# Fitting a Helical Minibinder to an Aquimarina DUF3887 Protein

Our target was a DUF3887 domain-containing protein from Aquimarina. Its binding site lay where helices met strands, with a hydrophobic middle and charged residues at the edges.

Here is the target sequence: MKHTLILLFSTVLSMTITAQEADAYKKVTTSFTEHFNQQDAAAIFELYTPETQNDITKEGVAAFVKGCYSQFGKLTQTEFQNTSGKVHTYTATFEKASLSMELLLDDQDKIISIQFDQL

We began with this 67-residue minibinder: QDDDEDEEELEELMRFFAAMFRFRLERYELEGVSPEELIEKSRAFIALMMRVFEEFMRALLRRRQQQ

A model of the two together, with the target as the first chain:
Amino acid sequence: MKHTLILLFSTVLSMTITAQEADAYKKVTTSFTEHFNQQDAAAIFELYTPETQNDITKEGVAAFVKGCYSQFGKLTQTEFQNTSGKVHTYTATFEKASLSMELLLDDQDKIISIQFDQL
Amino acid sequence: QDDDEDEEELEELMRFFAAMFRFRLERYELEGVSPEELIEKSRAFIALMMRVFEEFMRALLRRRQQQ
Repeated sequence: MKHTLILLFSTVLSMTITAQEADAYKKVTTSFTEHFNQQDAAAIFELYTPETQNDITKEGVAAFVKGCYSQFGKLTQTEFQNTSGKVHTYTATFEKASLSMELLLDDQDKIISIQFDQL
Repeated sequence: QDDDEDEEELEELMRFFAAMFRFRLERYELEGVSPEELIEKSRAFIALMMRVFEEFMRALLRRRQQQ
């Protein structure tokens, strides 16, 4: 019996389980991508929790989206990387740059926080 | 007029950045990140915000040159 094959198989399974993207997060990143590329700030604003909506405005979202789109172009891909607690980390690939993207949703699948950083 | 709209847009962008930064600080406190890591993450965030802000400044300069 090949002990090496068993160990490799077990390691792959463990990595897959640990790195699995939650379905709600995939749906939200897909919606965000569509709205970002249409520069639909009102639709993006609606993705946030009511609590976050008290701290930001549709106009602020519009300014951020406009600036990001002008600077980086279309968001062409979000690739899931890992989780830390409920935070999901992605590589967000734009036409002109790739950024790190961290997403946290509440129990209603609304955005508590979405954060971009340089890689 | 156009100048007032640019200032309002910039103010709303700064409000959005402040909310983003506030959430980051709260998260860092809960995660217990080191002071060194906090400084590094804050510097990276500011650098990204400056790139977004740069586009608004270019747009403002273009509009004022067309007056």

Every structure and outcome that follows was computed, and nothing was measured at the bench.

In the starting model, the binder's first helix laid Leu13, Phe16, Phe17 and Met20 against target Phe64, while its Arg24 and Arg27 reached acidic residues on the strands. The second helix covered the neighbouring surface around target Phe72. Each trial mutated the best design so far, which we will call the parent.

## Trial 1: Glu9Tyr/Ala19Gly

With Glu9Tyr/Ala19Gly, predicted affinity fell. On the first helix, Glu9 had formed a salt bridge with target Lys66, whereas tyrosine rested against target Ala62 and Ala63. Glycine gave up a faint touch on target Asp55 and Ile56. Either the lost charge pair or glycine's tendency to loosen helices could have contributed.

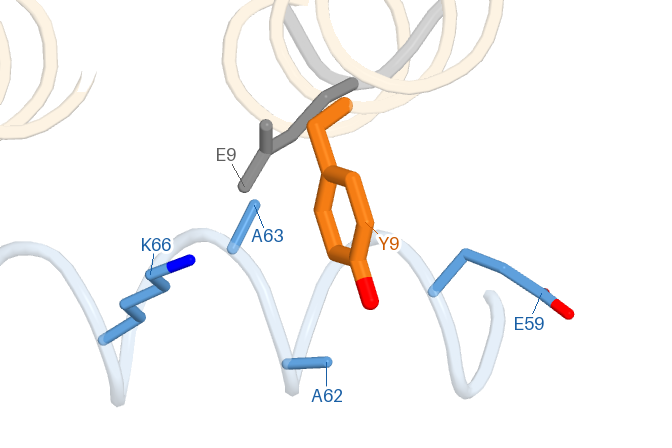
Glu9Tyr is shown with the old side chain gray, the new one orange, and target Glu59, Ala62, Ala63 and Lys66 blue. The close-ups each come from a single predicted structure, whose polar contacts are dashed; the text goes by what most predictions agree on, which may be fewer bonds.

## Trial 2: Val52Tyr

Val52Tyr lowered predicted affinity. This second-helix valine had fitted against target Phe64, Gly67 and Cys68. Tyrosine reached target Gln71 and Phe72, but other packing disappeared, including that of binder Leu48 with target Leu99. The ring was probably too bulky for a spot where the helices ran close together.

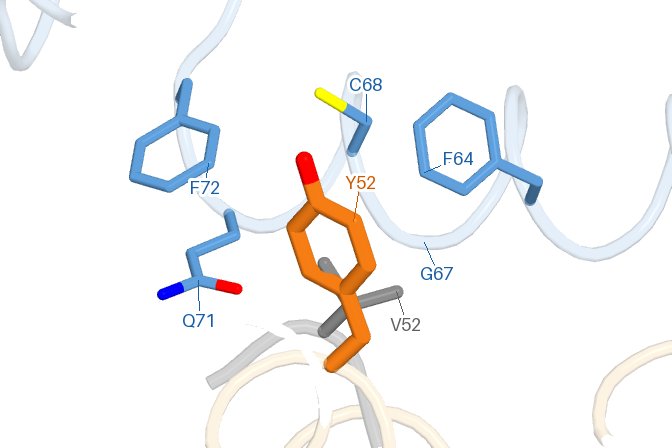
Val52Tyr appears beside target Phe64, Gly67, Cys68, Gln71 and Phe72.

## Trial 3: Leu13Ile/Arg15Trp

Leu13Ile/Arg15Trp sent predicted affinity down sharply. Binder Leu13 had leaned on target Ala63 and Phe64, while Arg15 only grazed the site's edge. The variant could not be placed reliably, leaving no new contacts to read. Isoleucine's branching near the backbone and tryptophan's bulk were both plausible causes.

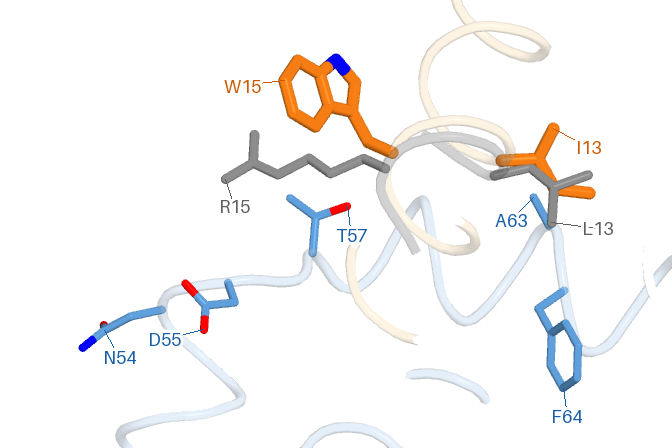
Leu13Ile/Arg15Trp is drawn with target Asn54, Asp55, Thr57, Ala63 and Phe64.

## Trial 4: Phe17Trp

After Phe17Trp, predicted affinity fell. Both rings met target Phe64, but with tryptophan present, binder Met20 lost its packing against target Phe64 and Gln115, and binder Leu48 left target Asp117. The larger ring seemed to disturb its neighbours without finding a new partner.

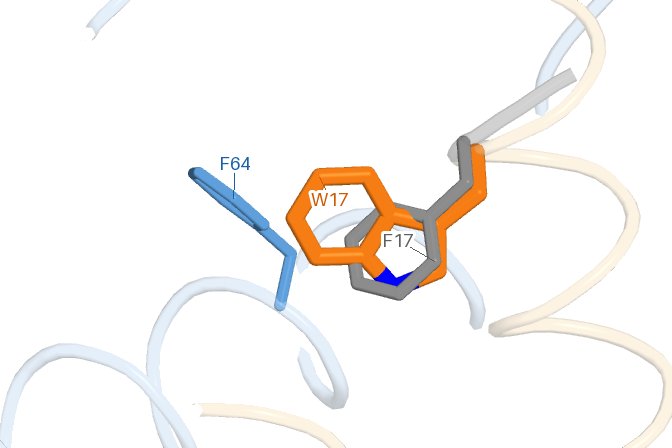
Phe17Trp is shown next to target Phe64.

## Trial 5: Arg15Asn/Arg24Val

Arg15Asn/Arg24Val produced a large fall in predicted affinity, and no dependable complex emerged. Binder Arg15 had been peripheral, but Arg24 had hydrogen-bonded to target Gln115 and paired with target Asp117. A short, nonpolar valine could do neither, which made that mutation the likelier cause.

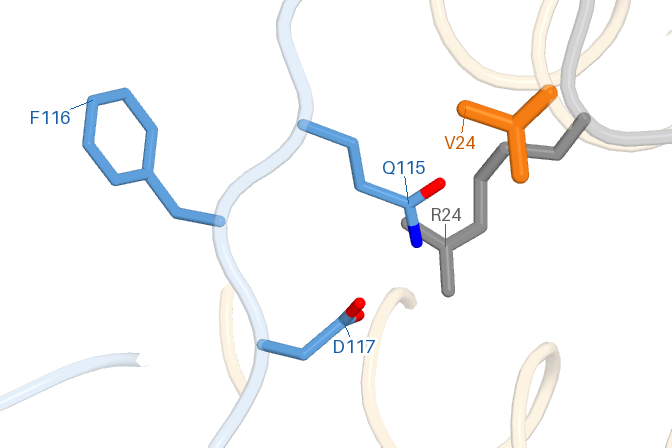
Arg24Val appears with target Gln115, Phe116 and Asp117.

## Trial 6: Arg27Thr/Phe56Tyr

With Arg27Thr/Phe56Tyr, predicted affinity dropped steeply, and the binder's placement became uncertain. In the parent, Arg27 had formed a salt bridge with target Glu102, and Phe56 had covered target Ala63. Threonine lacked the reach and charge for that bridge, though this trial could not separate the two mutations.

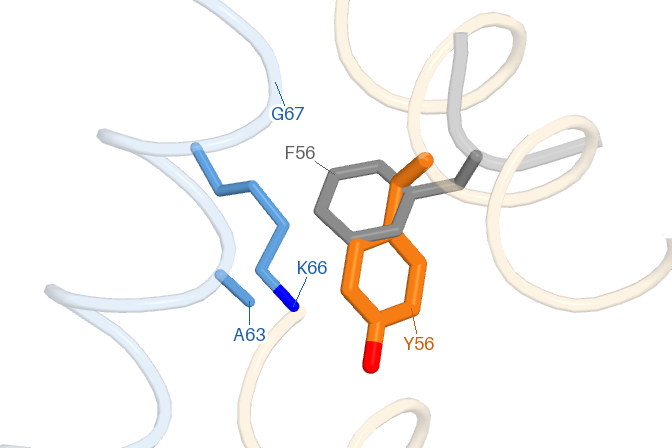
Phe56Tyr is drawn beside target Ala63, Lys66 and Gly67.

## Trial 7: Met20Val/Arg58Lys

Met20Val/Arg58Lys reduced predicted affinity. Methionine had touched target Phe64 and Gln115, with a backbone hydrogen bond to the latter, whereas valine merely brushed Gln115. Binder position 58 made no lasting contact either way, so suspicion fell on valine, a short residue poorly suited to helices.

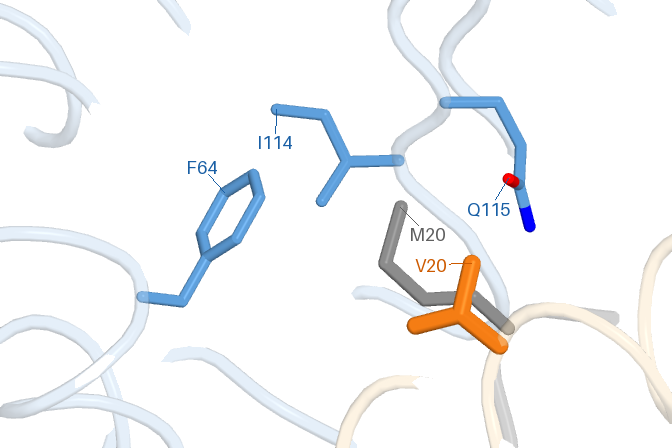
Met20Val is shown among target Phe64, Ile114 and Gln115.

## Trial 8: Phe16Glu/Arg27Gln

For Phe16Glu/Arg27Gln, predicted affinity fell a long way, leaving no trustworthy arrangement of the chains. Binder Phe16 had nestled among target Ile56, Gly60, Val61 and Phe64, where burying a carboxylate would probably be costly. Glutamine also removed the charge that had paired binder position 27 with target Glu102.

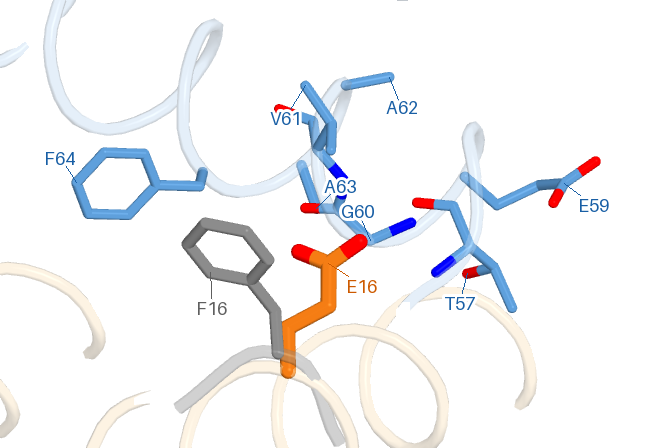
Phe16Glu, laid onto the parent's pose, appears near target Thr57, Gly60, Val61 and Phe64.

## Trial 9: Phe45Met

Phe45Met raised predicted affinity. On the second helix, phenylalanine had only skimmed target Gln115 and Asp117, but the methionine residue made a backbone hydrogen bond with Asp117. Binder Arg24 and Lys41 gained salt bridges to target Glu102, although binder Met20 left target Phe64. A flexible side chain apparently let the helix settle against the strands. This variant replaced the starting design as the parent.

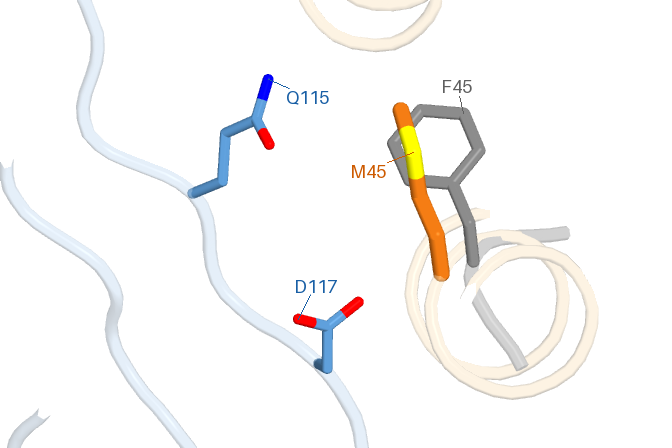
Phe45Met is drawn with target Gln115 and Asp117.

## Trial 10: Met20Gln/Arg24Gln

With Met20Gln/Arg24Gln, predicted affinity declined. Binder position 20 traded its bond with target Gln115 for one to the backbone of target Ile114. Binder Gln24 still hydrogen-bonded to target Gln115 but lost arginine's salt bridges to target Glu102 and Asp117. Backbone bonds from binder Ala44 and Met45 also vanished, suggesting that the positive charge had helped secure this region.

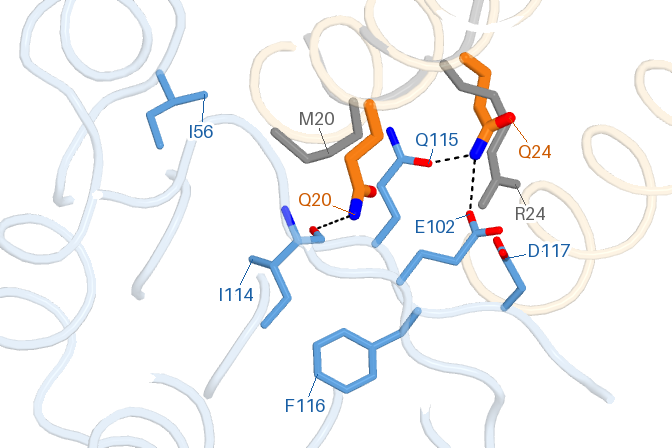
Met20Gln/Arg24Gln appears beside target Glu102, Ile114, Gln115 and Asp117.

## Trial 11: Glu9Phe/Phe16Tyr

Glu9Phe/Phe16Tyr left predicted affinity about level, and the parent stayed. Binder Phe9 replaced the salt bridge with packing against target Ala63 and Lys66. Binder Tyr16 kept target Gly60, Val61 and Phe64, while binder Phe23 took over target Ile56. Both mutations may have been tolerated, or their effects may have cancelled.

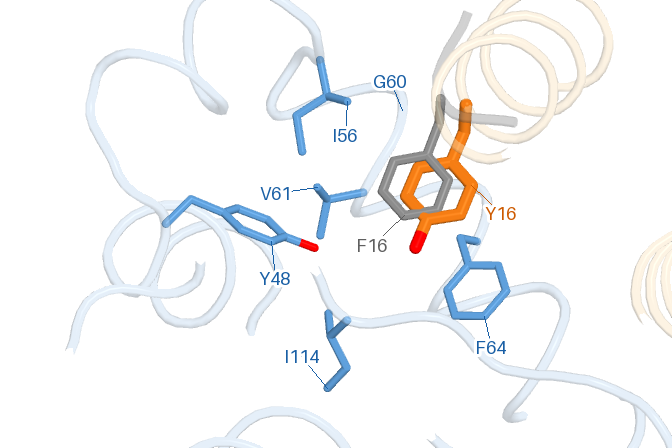
Phe16Tyr is shown with target Ile56, Gly60, Val61 and Phe64.

## Trial 12: Glu9Pro/Arg51Tyr

Glu9Pro/Arg51Tyr cut predicted affinity heavily. Tyrosine preserved arginine's packing on target Gln71 and Phe72 and added a backbone hydrogen bond. Proline, however, lost the bridge to target Lys66 and may have distorted the first helix. Farther away, binder Arg24 lost target Glu102, and the backbone bonds to target Asp117 and Gln118 disappeared.

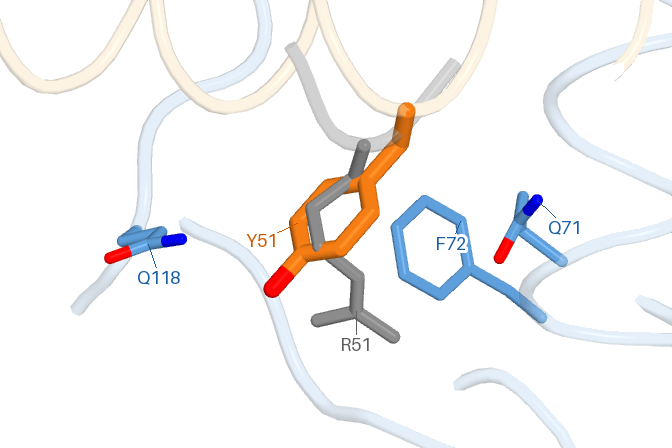
Arg51Tyr is drawn beside target Gln71, Phe72 and Gln118.

## Trial 13: Glu9Gln/Arg22His

After Glu9Gln/Arg22His, predicted affinity fell sharply. Neither new residue held the target, so the bridge to target Lys66 and a slight touch on target Asp55 were gone. The same distant bonds broke as in trial 12. The local contacts did not readily explain so large a fall.

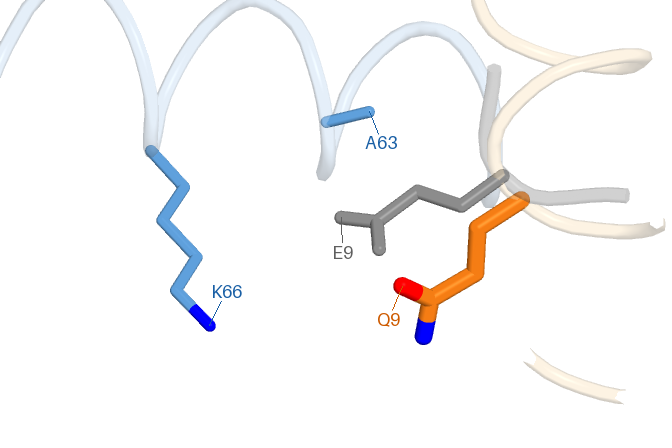
Glu9Gln appears near target Ala63 and Lys66.

## Trial 14: Phe16Leu/Ala47Val

Phe16Leu/Ala47Val brought a steep fall in predicted affinity. Leucine kept target Ile56, Gly60 and Phe64 but missed Val61. Valine, like alanine, lay against target Gln118, which gained a hydrogen bond from binder Arg51. Perhaps leucine filled the hollow less well than a ring, but these modest contact changes left the size of the fall unexplained.

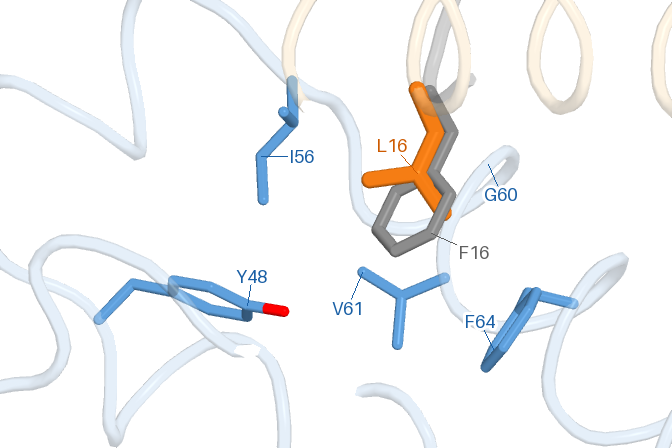
Phe16Leu is shown among target Tyr48, Ile56, Gly60, Val61 and Phe64.

## Trial 15: Met20Gln/Leu48Phe

With Met20Gln/Leu48Phe, predicted affinity rose. Phenylalanine retained leucine's contacts with target Phe72, Leu99, Phe116 and Asp117 and extended to Phe64 and Cys68. Glutamine kept the backbone bond to target Gln115, and binder Glu55 gained a hydrogen bond to target Ser70. Fuller packing of the hydrophobic middle was a plausible reason, though neither mutation was tested alone. Both were carried forward.

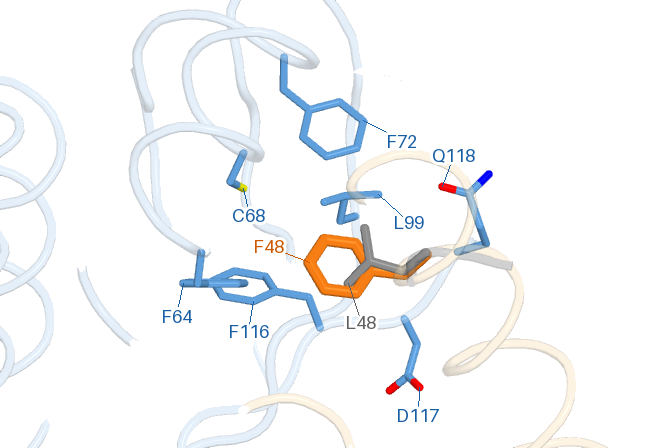
Leu48Phe is drawn with target Phe64, Cys68, Phe72, Leu99 and Phe116.

## Trial 16: Leu13Ala/Lys41Pro

Leu13Ala/Lys41Pro lowered predicted affinity greatly. Where leucine had covered target Ala63 and Phe64, alanine scarcely reached Ala63. Proline removed the salt bridge to target Glu102 and may have bent the second helix, whose bond to target Ser70 also went. Either mutation could have been costly.

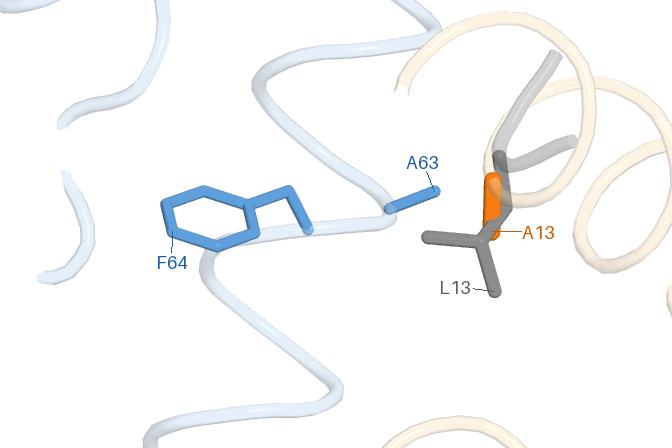
Leu13Ala appears beside target Ala63 and Phe64.

## Trial 17: Phe23Met/Ala59Met

Phe23Met/Ala59Met lifted predicted affinity. Binder Met23 stayed on target Thr52 but released Asp55. At binder position 59, alanine had made no lasting contact, whereas methionine reached target Lys66 and Ser70, plausibly extending the interface. Binder Arg51 also exchanged packing on target Gln71 for a backbone hydrogen bond. The mutations entered the parent together, their separate contributions unknown.

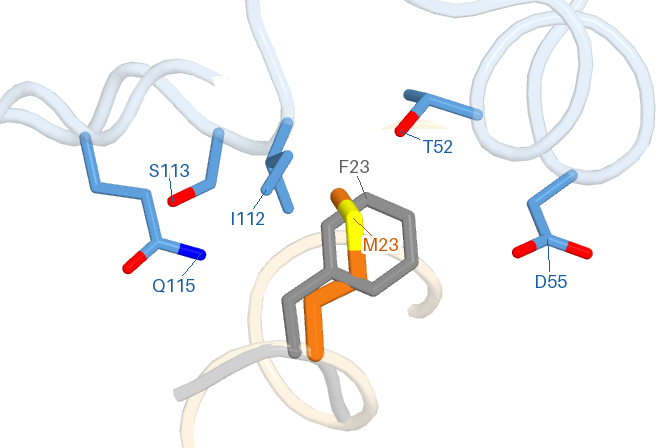
Phe23Met is shown near target Thr52, Asp55, Ile112 and Gln115.

## Trial 18: Glu9Ala/Phe48Leu

For Glu9Ala/Phe48Leu, predicted affinity fell. Alanine lost the packing and salt bridge with target Lys66, and the return to leucine gave up target Phe64, Cys68 and Asp117. That fitted a preference for a ring at binder position 48, although the lost charge could also have mattered.

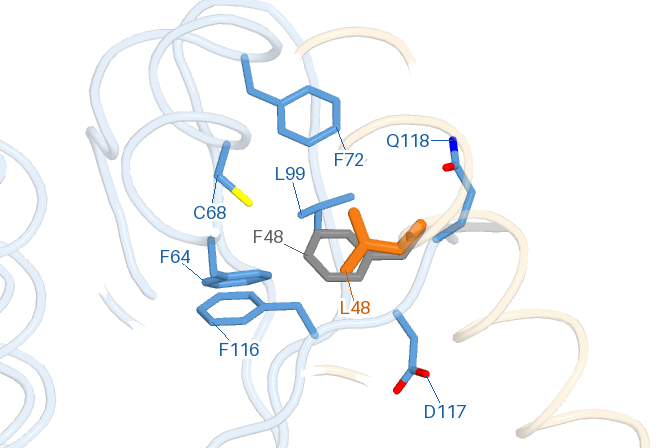
Phe48Leu is drawn among target Phe64, Cys68, Phe72, Leu99 and Phe116.

## Trial 19: Ile39Ala/Phe56Tyr

Ile39Ala/Phe56Tyr left predicted affinity essentially unchanged and was not kept. Binder position 39 stayed off the interface, while tyrosine retained target Ala63 and Gly67 and added Lys66. This tolerance pointed toward Arg27Thr as the trouble in trial 6, although the parent had changed since then.

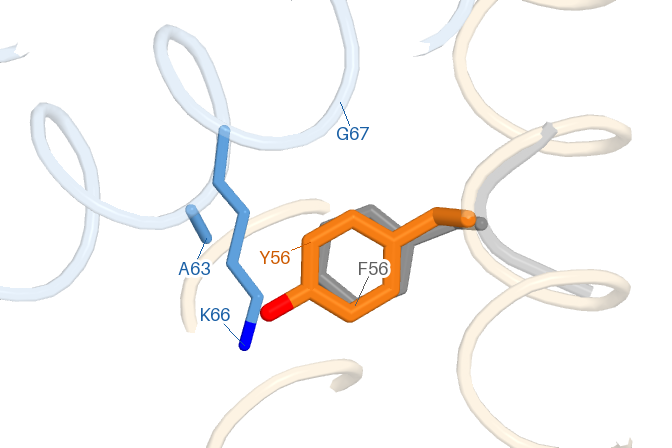
Phe56Tyr appears with target Ala63, Lys66 and Gly67.

## What this target wanted from a binder

The best design came from trial 17 and carried Met20Gln/Phe23Met/Phe45Met/Leu48Phe/Ala59Met. Its predicted affinity stood far above that of the start, and its interface was modelled with confidence.

Its sequence was: QDDDEDEEELEELMRFFAAQFRMRLERYELEGVSPEELIEKSRAMIAFMMRVFEEFMRMLLRRRQQQ

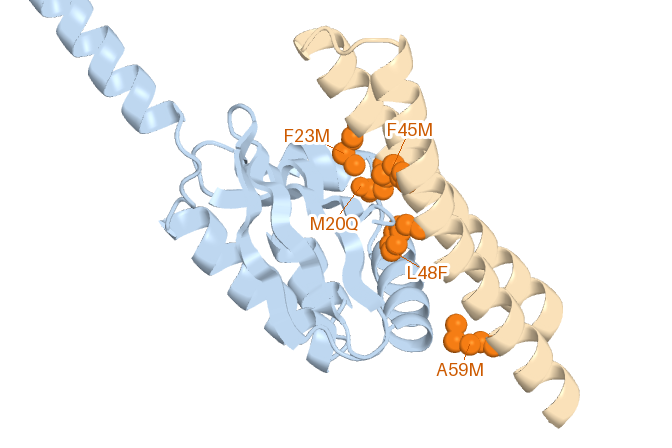
The final complex shows the target in pale blue, the binder in pale orange, and the side chains changed from the start as orange spheres.

So what should we take away? In the middle of the site, the predictions favored closely fitted hydrophobic side chains around target Phe64. On the binder, that meant leucine at 13, an aromatic ring at 16, and phenylalanine at 17 and 48, with a compact valine nearby at 52.

Along the strands, they favored long, positive side chains at binder positions 24, 27 and 41, facing the acidic patch of target Glu102 and Asp117. Beside these belonged a flexible methionine at 45, the only gain traced to a single mutation. Around the edges, the preferred binder offered Glu9 and Met59 to target Lys66, Gln20 to target Gln115, and Met23 to target Thr52.

The predictions argued most directly against extra bulk at binder positions 17 and 52. Paired mutations also warned, less conclusively, against helix prolines, smaller or charged residues in the hydrophobic middle, and neutral replacements for the basic residues facing the strands. Several variants gained a local contact while losing others and fell in predicted affinity, so each side chain was best judged by what happened across the whole interface.